Engineer: The target is a nonstructural protein from unclassified Microviridae, possibly just one domain of it: MTRYILYLEFPREMYLDSPSKMRKMFLDFTEYVRLFFINRNFYSFSIDYVRELILVDVNSSRYDEANSLLDELEDSLSTTKFESFYSIF

The starting nanobody, numbered sequentially along its chain, is: QVQLQESGGGLVQAGGSLRLSCATSTHLSSLRRVAWFRQAPGKEREFVAVLIWSADFTDYANSVKNRFTISRDNAKNTVYLQMNSLKPEDTAVYYCAASTRRTVRRNHLDFFNWGQGTQVTVSS

Structure prediction before any mutation:
Amino acid sequence: MTRYILYLEFPREMYLDSPSKMRKMFLDFTEYVRLFFINRNFYSFSIDYVRELILVDVNSSRYDEANSLLDELEDSLSTTKFESFYSIF
Amino acid sequence: QVQLQESGGGLVQAGGSLRLSCATSTHLSSLRRVAWFRQAPGKEREFVAVLIWSADFTDYANSVKNRFTISRDNAKNTVYLQMNSLKPEDTAVYYCAASTRRTVRRNHLDFFNWGQGTQVTVSS
Repeated sequence: MTRYILYLEFPREMYLDSPSKMRKMFLDFTEYVRLFFINRNFYSFSIDYVRELILVDVNSSRYDEANSLLDELEDSLSTTKFESFYSIF
Repeated sequence: QVQLQESGGGLVQAGGSLRLSCATSTHLSSLRRVAWFRQAPGKEREFVAVLIWSADFTDYANSVKNRFTISRDNAKNTVYLQMNSLKPEDTAVYYCAASTRRTVRRNHLDFFNWGQGTQVTVSS
């Protein structure tokens, strides 16, 4: 199994200023990514609402498919409010 | 540019424990993630564990899950790898790596800043 982790990172001062705004930003991000995946018939993901992570778990035979999908997602995110904050590992 | 220094490697009997340290030249809060990799003789460098700062999230390769623990000491700018129940198969040079880059995939080792490595040898 191969795992990818998608999440938002904000400058420290933004976290301290308004945790509720950062939480809202995470929730908006999860909705964006969820719709992106389901519109492409991809369902091998889950959302960790406590740690504020999106987890993508695929078997090794689907590694190239997952990487191509994540590359497309990054292109899509480049025109959104998430552009400066998203990270993938 | 972030400088990394591993320490704590050595020779240990199977079933034993070691704690590796990775000292960083900057506050850990300025790093997006710190990870441990290892390279056994004749094999490619493989992922071991990661700590993602902003999410306070840790993850592990399946081969080390429940035996290894990654942790941090922010006051010392240091990340640790506690290795328990060591097996001969854990014998490798262990490297810490850090990244401030937004996107880094686990299979793209060339994108991490790397330490020099510390040798761990587990005898049977």

Analyst: Every structure and every effect on binding here is a computed prediction, not a measurement.

Engineer: The binder's S54, in CDR2, packs against and hydrogen-bonds to target E9. Does S54→Y reduce predicted affinity?

Analyst: No, predicted affinity seems steady, so the starting design remains the incumbent. The tyrosine lies against target Y7, L8 and E9 and hydrogen-bonds to L8's backbone, perhaps just offsetting the lost bond to E9.

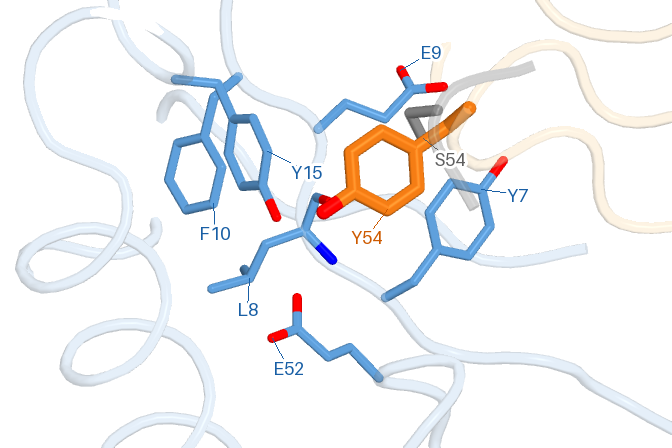
S54→Y beside target Y7, L8 and E9, with the old side chain gray, the new one orange and target residues blue. Dashes in these pictures mark polar contacts in a single prediction; a bond that most other predictions lack is treated as absent in the text.

Engineer: F57, also in CDR2, rests on target I5, R51 and L53. Does predicted binding get worse or better with F57→Y?

Analyst: Most likely neither, and the incumbent stays. The ring keeps target I5 and L53, though not R51, and the added hydroxyl finds no partner.

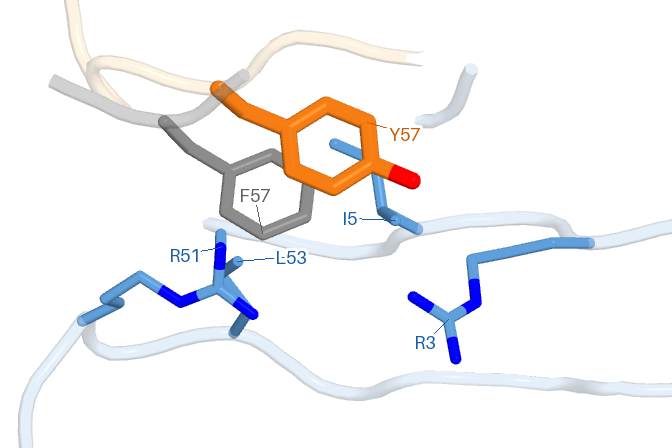
F57→Y with target R3, I5, R51 and L53.

Engineer: Suppose I52→V/F57→I/F112→Q were present. Besides F57, that changes CDR2's I52, which touches target I5 and Y7, and CDR3's F112, which has no steady contact. Would the binder be poorer?

Analyst: No, it is predicted to be about as good, and the incumbent stays. V52 keeps only target Y7, I57 covers I5, Y7 and L53, and Q112 still makes no steady contact. This hydrophobic patch seems to tolerate some reshuffling of nonpolar side chains.

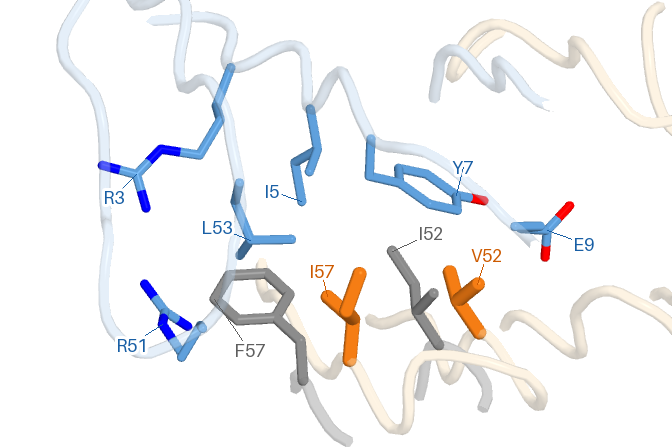
I52→V and F57→I with target I5, Y7 and L53.

Engineer: CDR3's T103 hydrogen-bonds to target E74 and packs against E74 and I88. Combined with the earlier tyrosines, does S54→Y/F57→Y/T103→R reduce affinity?

Analyst: No, predicted affinity increases, and this candidate becomes the incumbent. R103 reaches the target's helix, forming salt bridges with D71 and E74, hydrogen-bonding to N67 and packing against L70. Y54 now bonds to target F10's backbone, while Y57 keeps only I5. A positive charge plausibly suits that acidic helix, and neither tyrosine helps alone, but without T103→R on its own, the credit belongs to the combination.

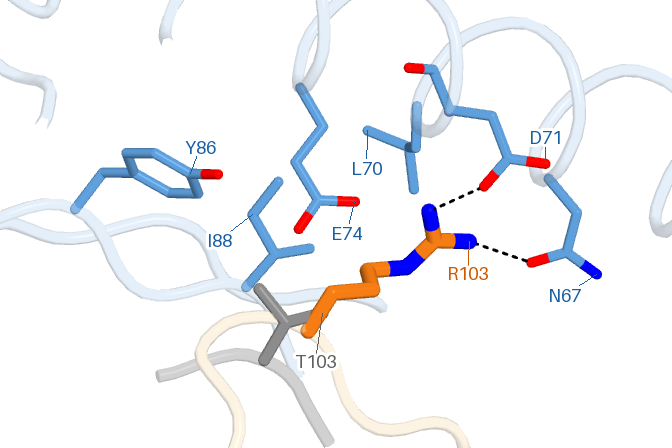
T103→R with target N67, L70, D71 and E74.

Engineer: A55 in CDR2 only grazes target R51. Is binding worse or better with A55→V?

Analyst: Better, most likely, by the prediction, so we carry it forward. Valine settles against target Y7 and L53, probably covering hydrophobic surface that alanine is too small to reach.

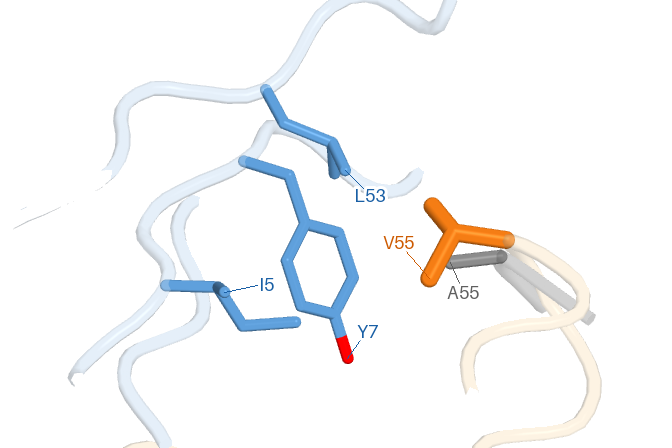
A55→V with target I5, Y7 and L53.

Engineer: V50 in CDR2 sits against target F89. With V50→L, would this be a poorer binder?

Analyst: Yes, a far poorer one in the prediction, and the incumbent stays. Leucine still touches target F89. Elsewhere, binder R33 and F111 gain contacts, while D56 loses its backbone bond to target R51. The contacts don't explain so large a drop, though a longer side chain may crowd a tight site.

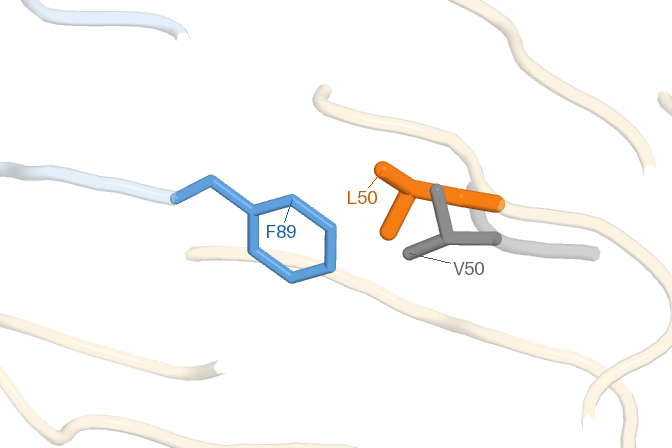
V50→L with target F89.

Engineer: CDR3's R105 forms a salt bridge with target D71. Does R105→I reduce affinity?

Analyst: Yes, predicted affinity decreases, so we keep arginine. Isoleucine only brushes target Y63 and N67, and probably lacks both the reach and the charge this helix favors.

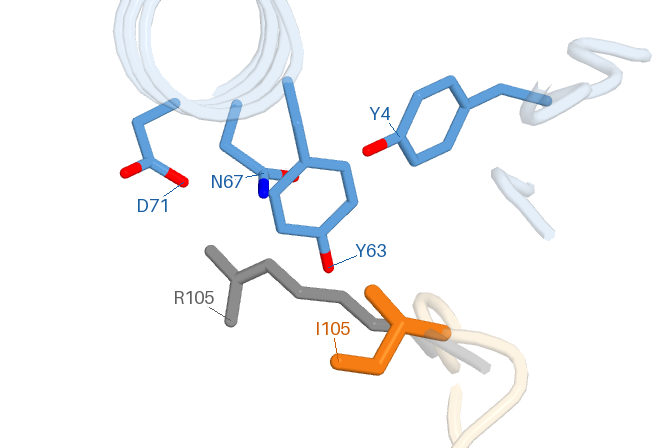
R105→I with target Y63, N67 and D71.

Engineer: R102 in CDR3 lies along target S84, F85 and Y86, bonds to the backbones of S84 and Y86, and pairs backbone to backbone with I88. Is R102→Y worse or better for binding?

Analyst: Worse, the prediction says, and it is dropped. Tyrosine touches target E9 and makes a backbone bond to S87, but the old contacts go, including the I88 pairing. Flexible arginine, with its several hydrogen-bond donors, probably fits this exposed backbone better than a rigid ring.

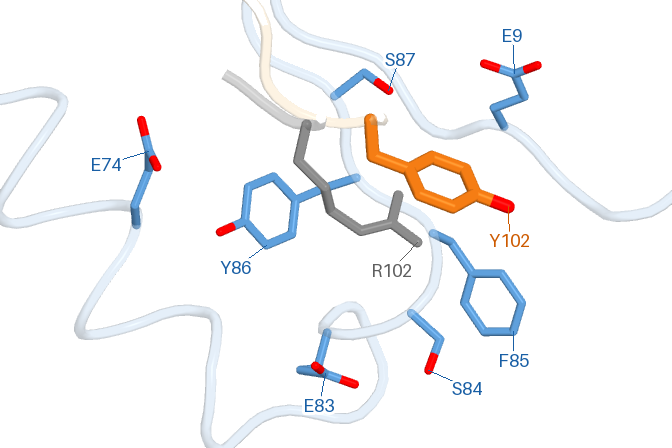
R102→Y with target E9, S84, F85, Y86 and S87.

Engineer: Binder Y54 touches target Y7 and E9 and bonds to F10's backbone, V55 rests on Y7 and L53, and R105 pairs with D71. Would Y54→N/V55→D/R105→N make a poorer binder?

Analyst: Yes, a much poorer one is predicted, so the incumbent holds. N54 bonds to the backbones of target R51 and E52, D55 forms a salt bridge with R51, and N105 bonds to Y63 and N67. These polar contacts apparently cannot replace the packing on Y7 and the charge pair with D71, though no single mutation can be blamed.

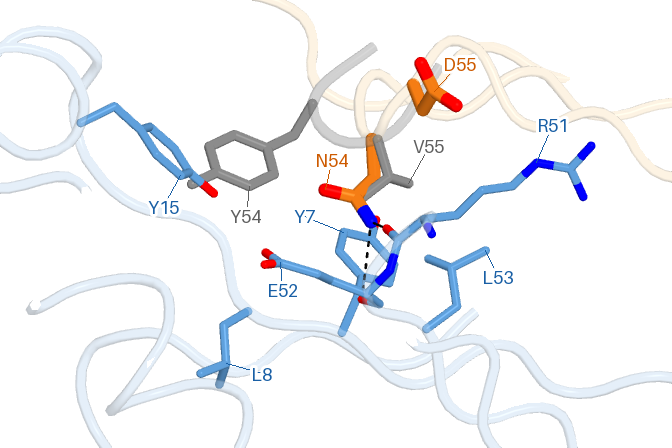
Y54→N and V55→D with target Y7, R51, E52 and L53, the old binder overlaid on the new pose.

Engineer: CDR2's D59 now makes only glancing contact with target R3. Does D59→E reduce affinity?

Analyst: Yes, computed affinity falls, and we keep aspartate. Despite its extra length, glutamate gets no firmer hold on target R3. The contacts offer no clear reason for the loss.

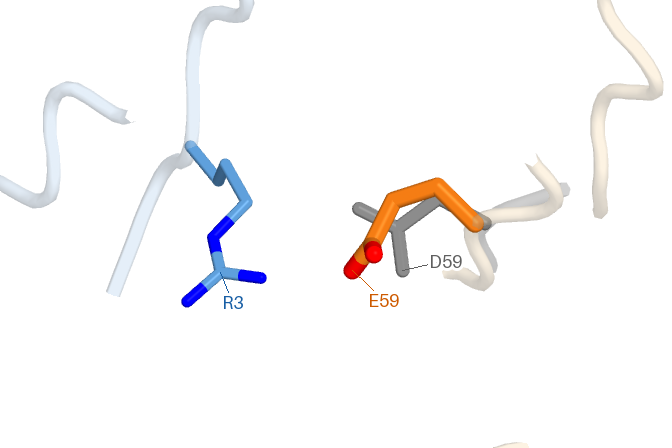
D59→E with target R3.

Engineer: And is binding worse or better with D59→V at that same spot beside target R3?

Analyst: Worse, most likely, so D59 stays. Valine packs against target I5, and binder Y57 gains a hydrogen bond to R3, yet predicted binding declines. Lost charge alone cannot explain both substitutions, since glutamate keeps it.

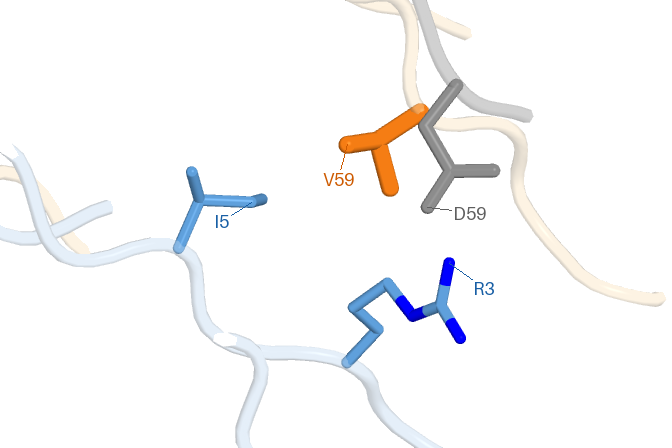
D59→V with target R3 and I5.

Engineer: Binder I52 now contacts target I5, Y7 and F89. Suppose I52→T were present. Would the binder be poorer?

Analyst: Yes, it is predicted to be poorer, and isoleucine stays. Threonine hardly reaches those residues, and binder Y54 and D56 lose their bonds to target F10 and R51. Similarly sized valine is tolerated in the earlier combination with I57, so polarity may matter here as well as size.

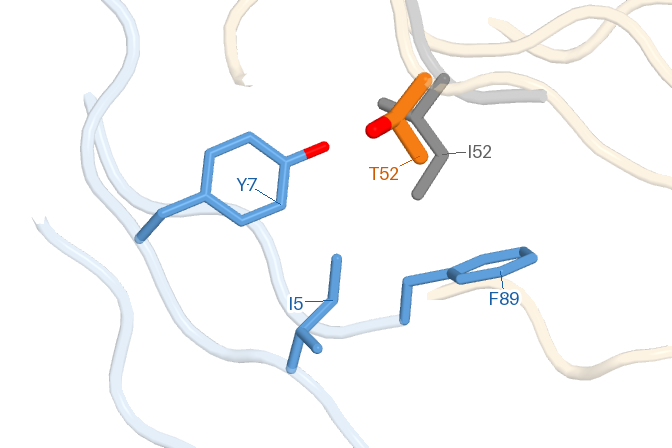
I52→T with target I5, Y7 and F89.

Engineer: R33 in CDR1 leans on target F89. Does R33→Y reduce affinity?

Analyst: No, predicted affinity rises, giving a new incumbent. Tyrosine keeps target F89 and hydrogen-bonds to Y7 and the backbone of I88, although binder R102 and R103 shed some contacts. A ring tipped with a hydroxyl seems suited to a site that is both aromatic and polar.

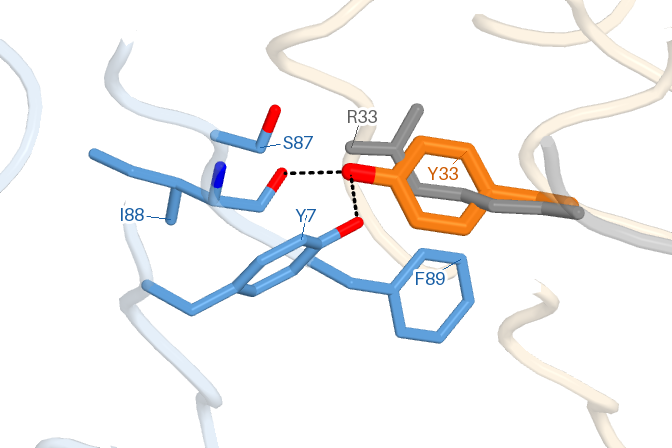
R33→Y with target Y7, I88 and F89.

Engineer: Binder Y54 still lies on target Y7 and E9 and bonds to F10's backbone. Is Y54→L worse or better?

Analyst: Far worse for predicted binding, so tyrosine stays. Leucine keeps only target E9, suggesting that nonpolar bulk cannot stand in for the ring and hydroxyl.

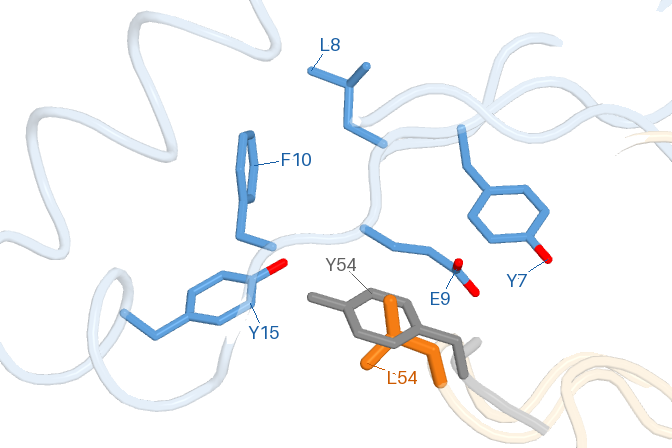
Y54→L with target Y7, E9 and F10.

Engineer: Suppose Y54→S put the original residue back at those contacts. Would the binder be poorer?

Analyst: Yes, far poorer in the prediction, and the incumbent holds. Serine touches only target E9, without its original hydrogen bond. The swap is neutral in the starting design, so tyrosine's value seems to depend on the surrounding mutations, perhaps because here it bonds to target F10 rather than L8.

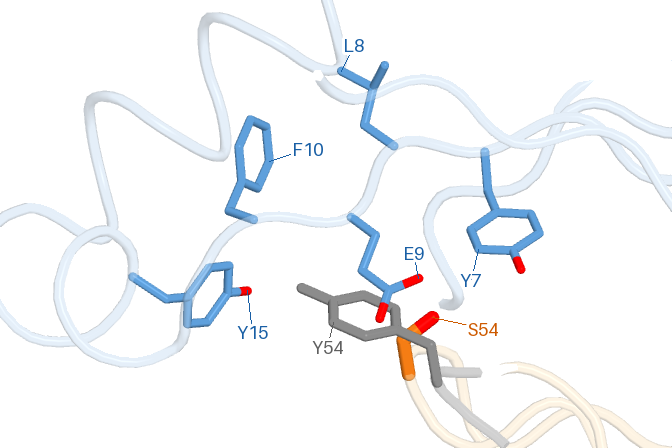
Y54→S with target Y7, E9 and F10.

Engineer: Does Y54→I, at the same site by target Y7, E9 and F10, reduce affinity?

Analyst: Yes, predicted affinity drops sharply, and Y54 remains. Isoleucine touches both target Y7 and E9 but, like leucine and serine, makes no bond to F10. That points to the bond, or the ring that positions it, as what matters.

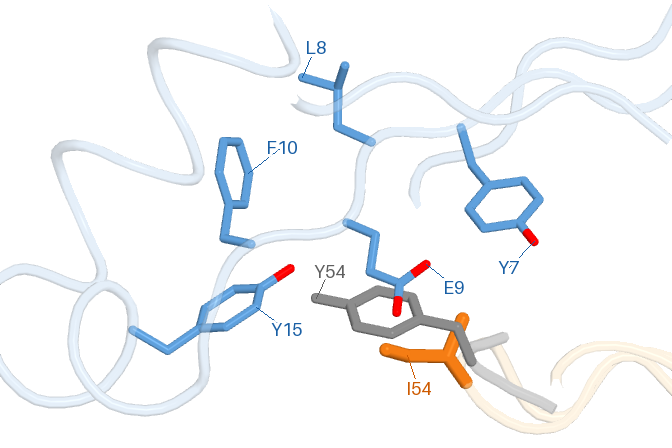
Y54→I with target Y7, E9 and F10.

Engineer: Binder Y33 packs on target F89 and bonds to Y7 and I88's backbone. Is binding worse or better with Y33→K?

Analyst: Worse, according to the prediction, so we keep tyrosine. Lysine retains target F89 and bonds to S87, but loses the bonds to Y7 and I88, while binder Y57 lets go of R3 and L53. Like arginine, this flexible cation seems a poorer fit than the ring.

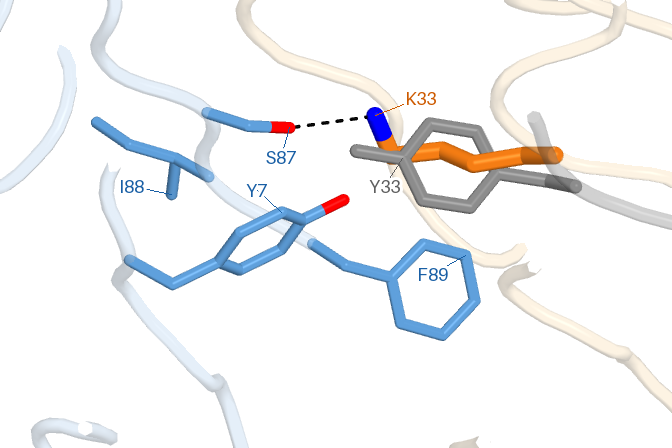
Y33→K with target Y7, S87, I88 and F89.

Engineer: Which design is best overall?

Analyst: The one carrying R33→Y/S54→Y/A55→V/F57→Y/T103→R. It is predicted to bind far better than the start, with moderate confidence in the modelled interface. Its sequence is: QVQLQESGGGLVQAGGSLRLSCATSTHLSSLRYVAWFRQAPGKEREFVAVLIWYVDYTDYANSVKNRFTISRDNAKNTVYLQMNSLKPEDTAVYYCAASTRRRVRRNHLDFFNWGQGTQVTVSS

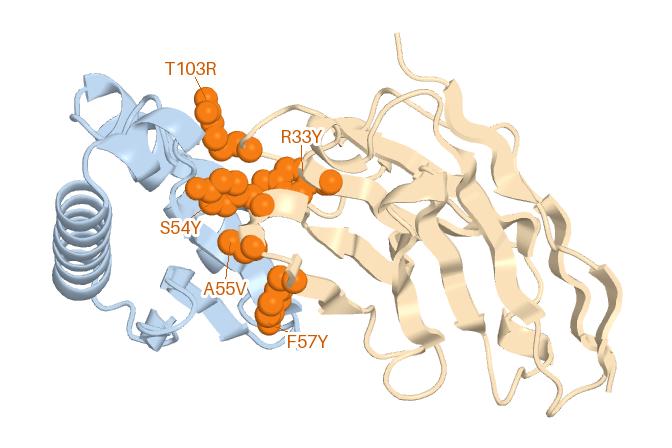
The final complex, with the target pale blue, the binder pale orange and the side chains that differ from the start as orange spheres.

Engineer: What does this target want from a binder?

Analyst: The predictions favor covering the target's strand residues I5, Y7, L53 and F89 with well-fitted nonpolar side chains: valine at binder 50 and 55, isoleucine at 52, and a ring or possibly isoleucine at 57. They favor tyrosines at binder 33 and 54, which both pack and hydrogen-bond to the target's backbone.

In CDR3 they favor arginine at 102, along the target's S84 to I88 stretch, where binder 102 and 104 pair with I88's backbone. Arginine is also favored at 105, facing the target's acidic D71 and E74, and at 103, though that evidence comes only from a combination.

The predictions argue against leucine at binder 50, threonine at 52, lysine at 33, losing the ring at 54 once the other mutations are in place, and replacing R102 or R105 with uncharged residues. They also favor leaving D59 alone, however little it appears to touch.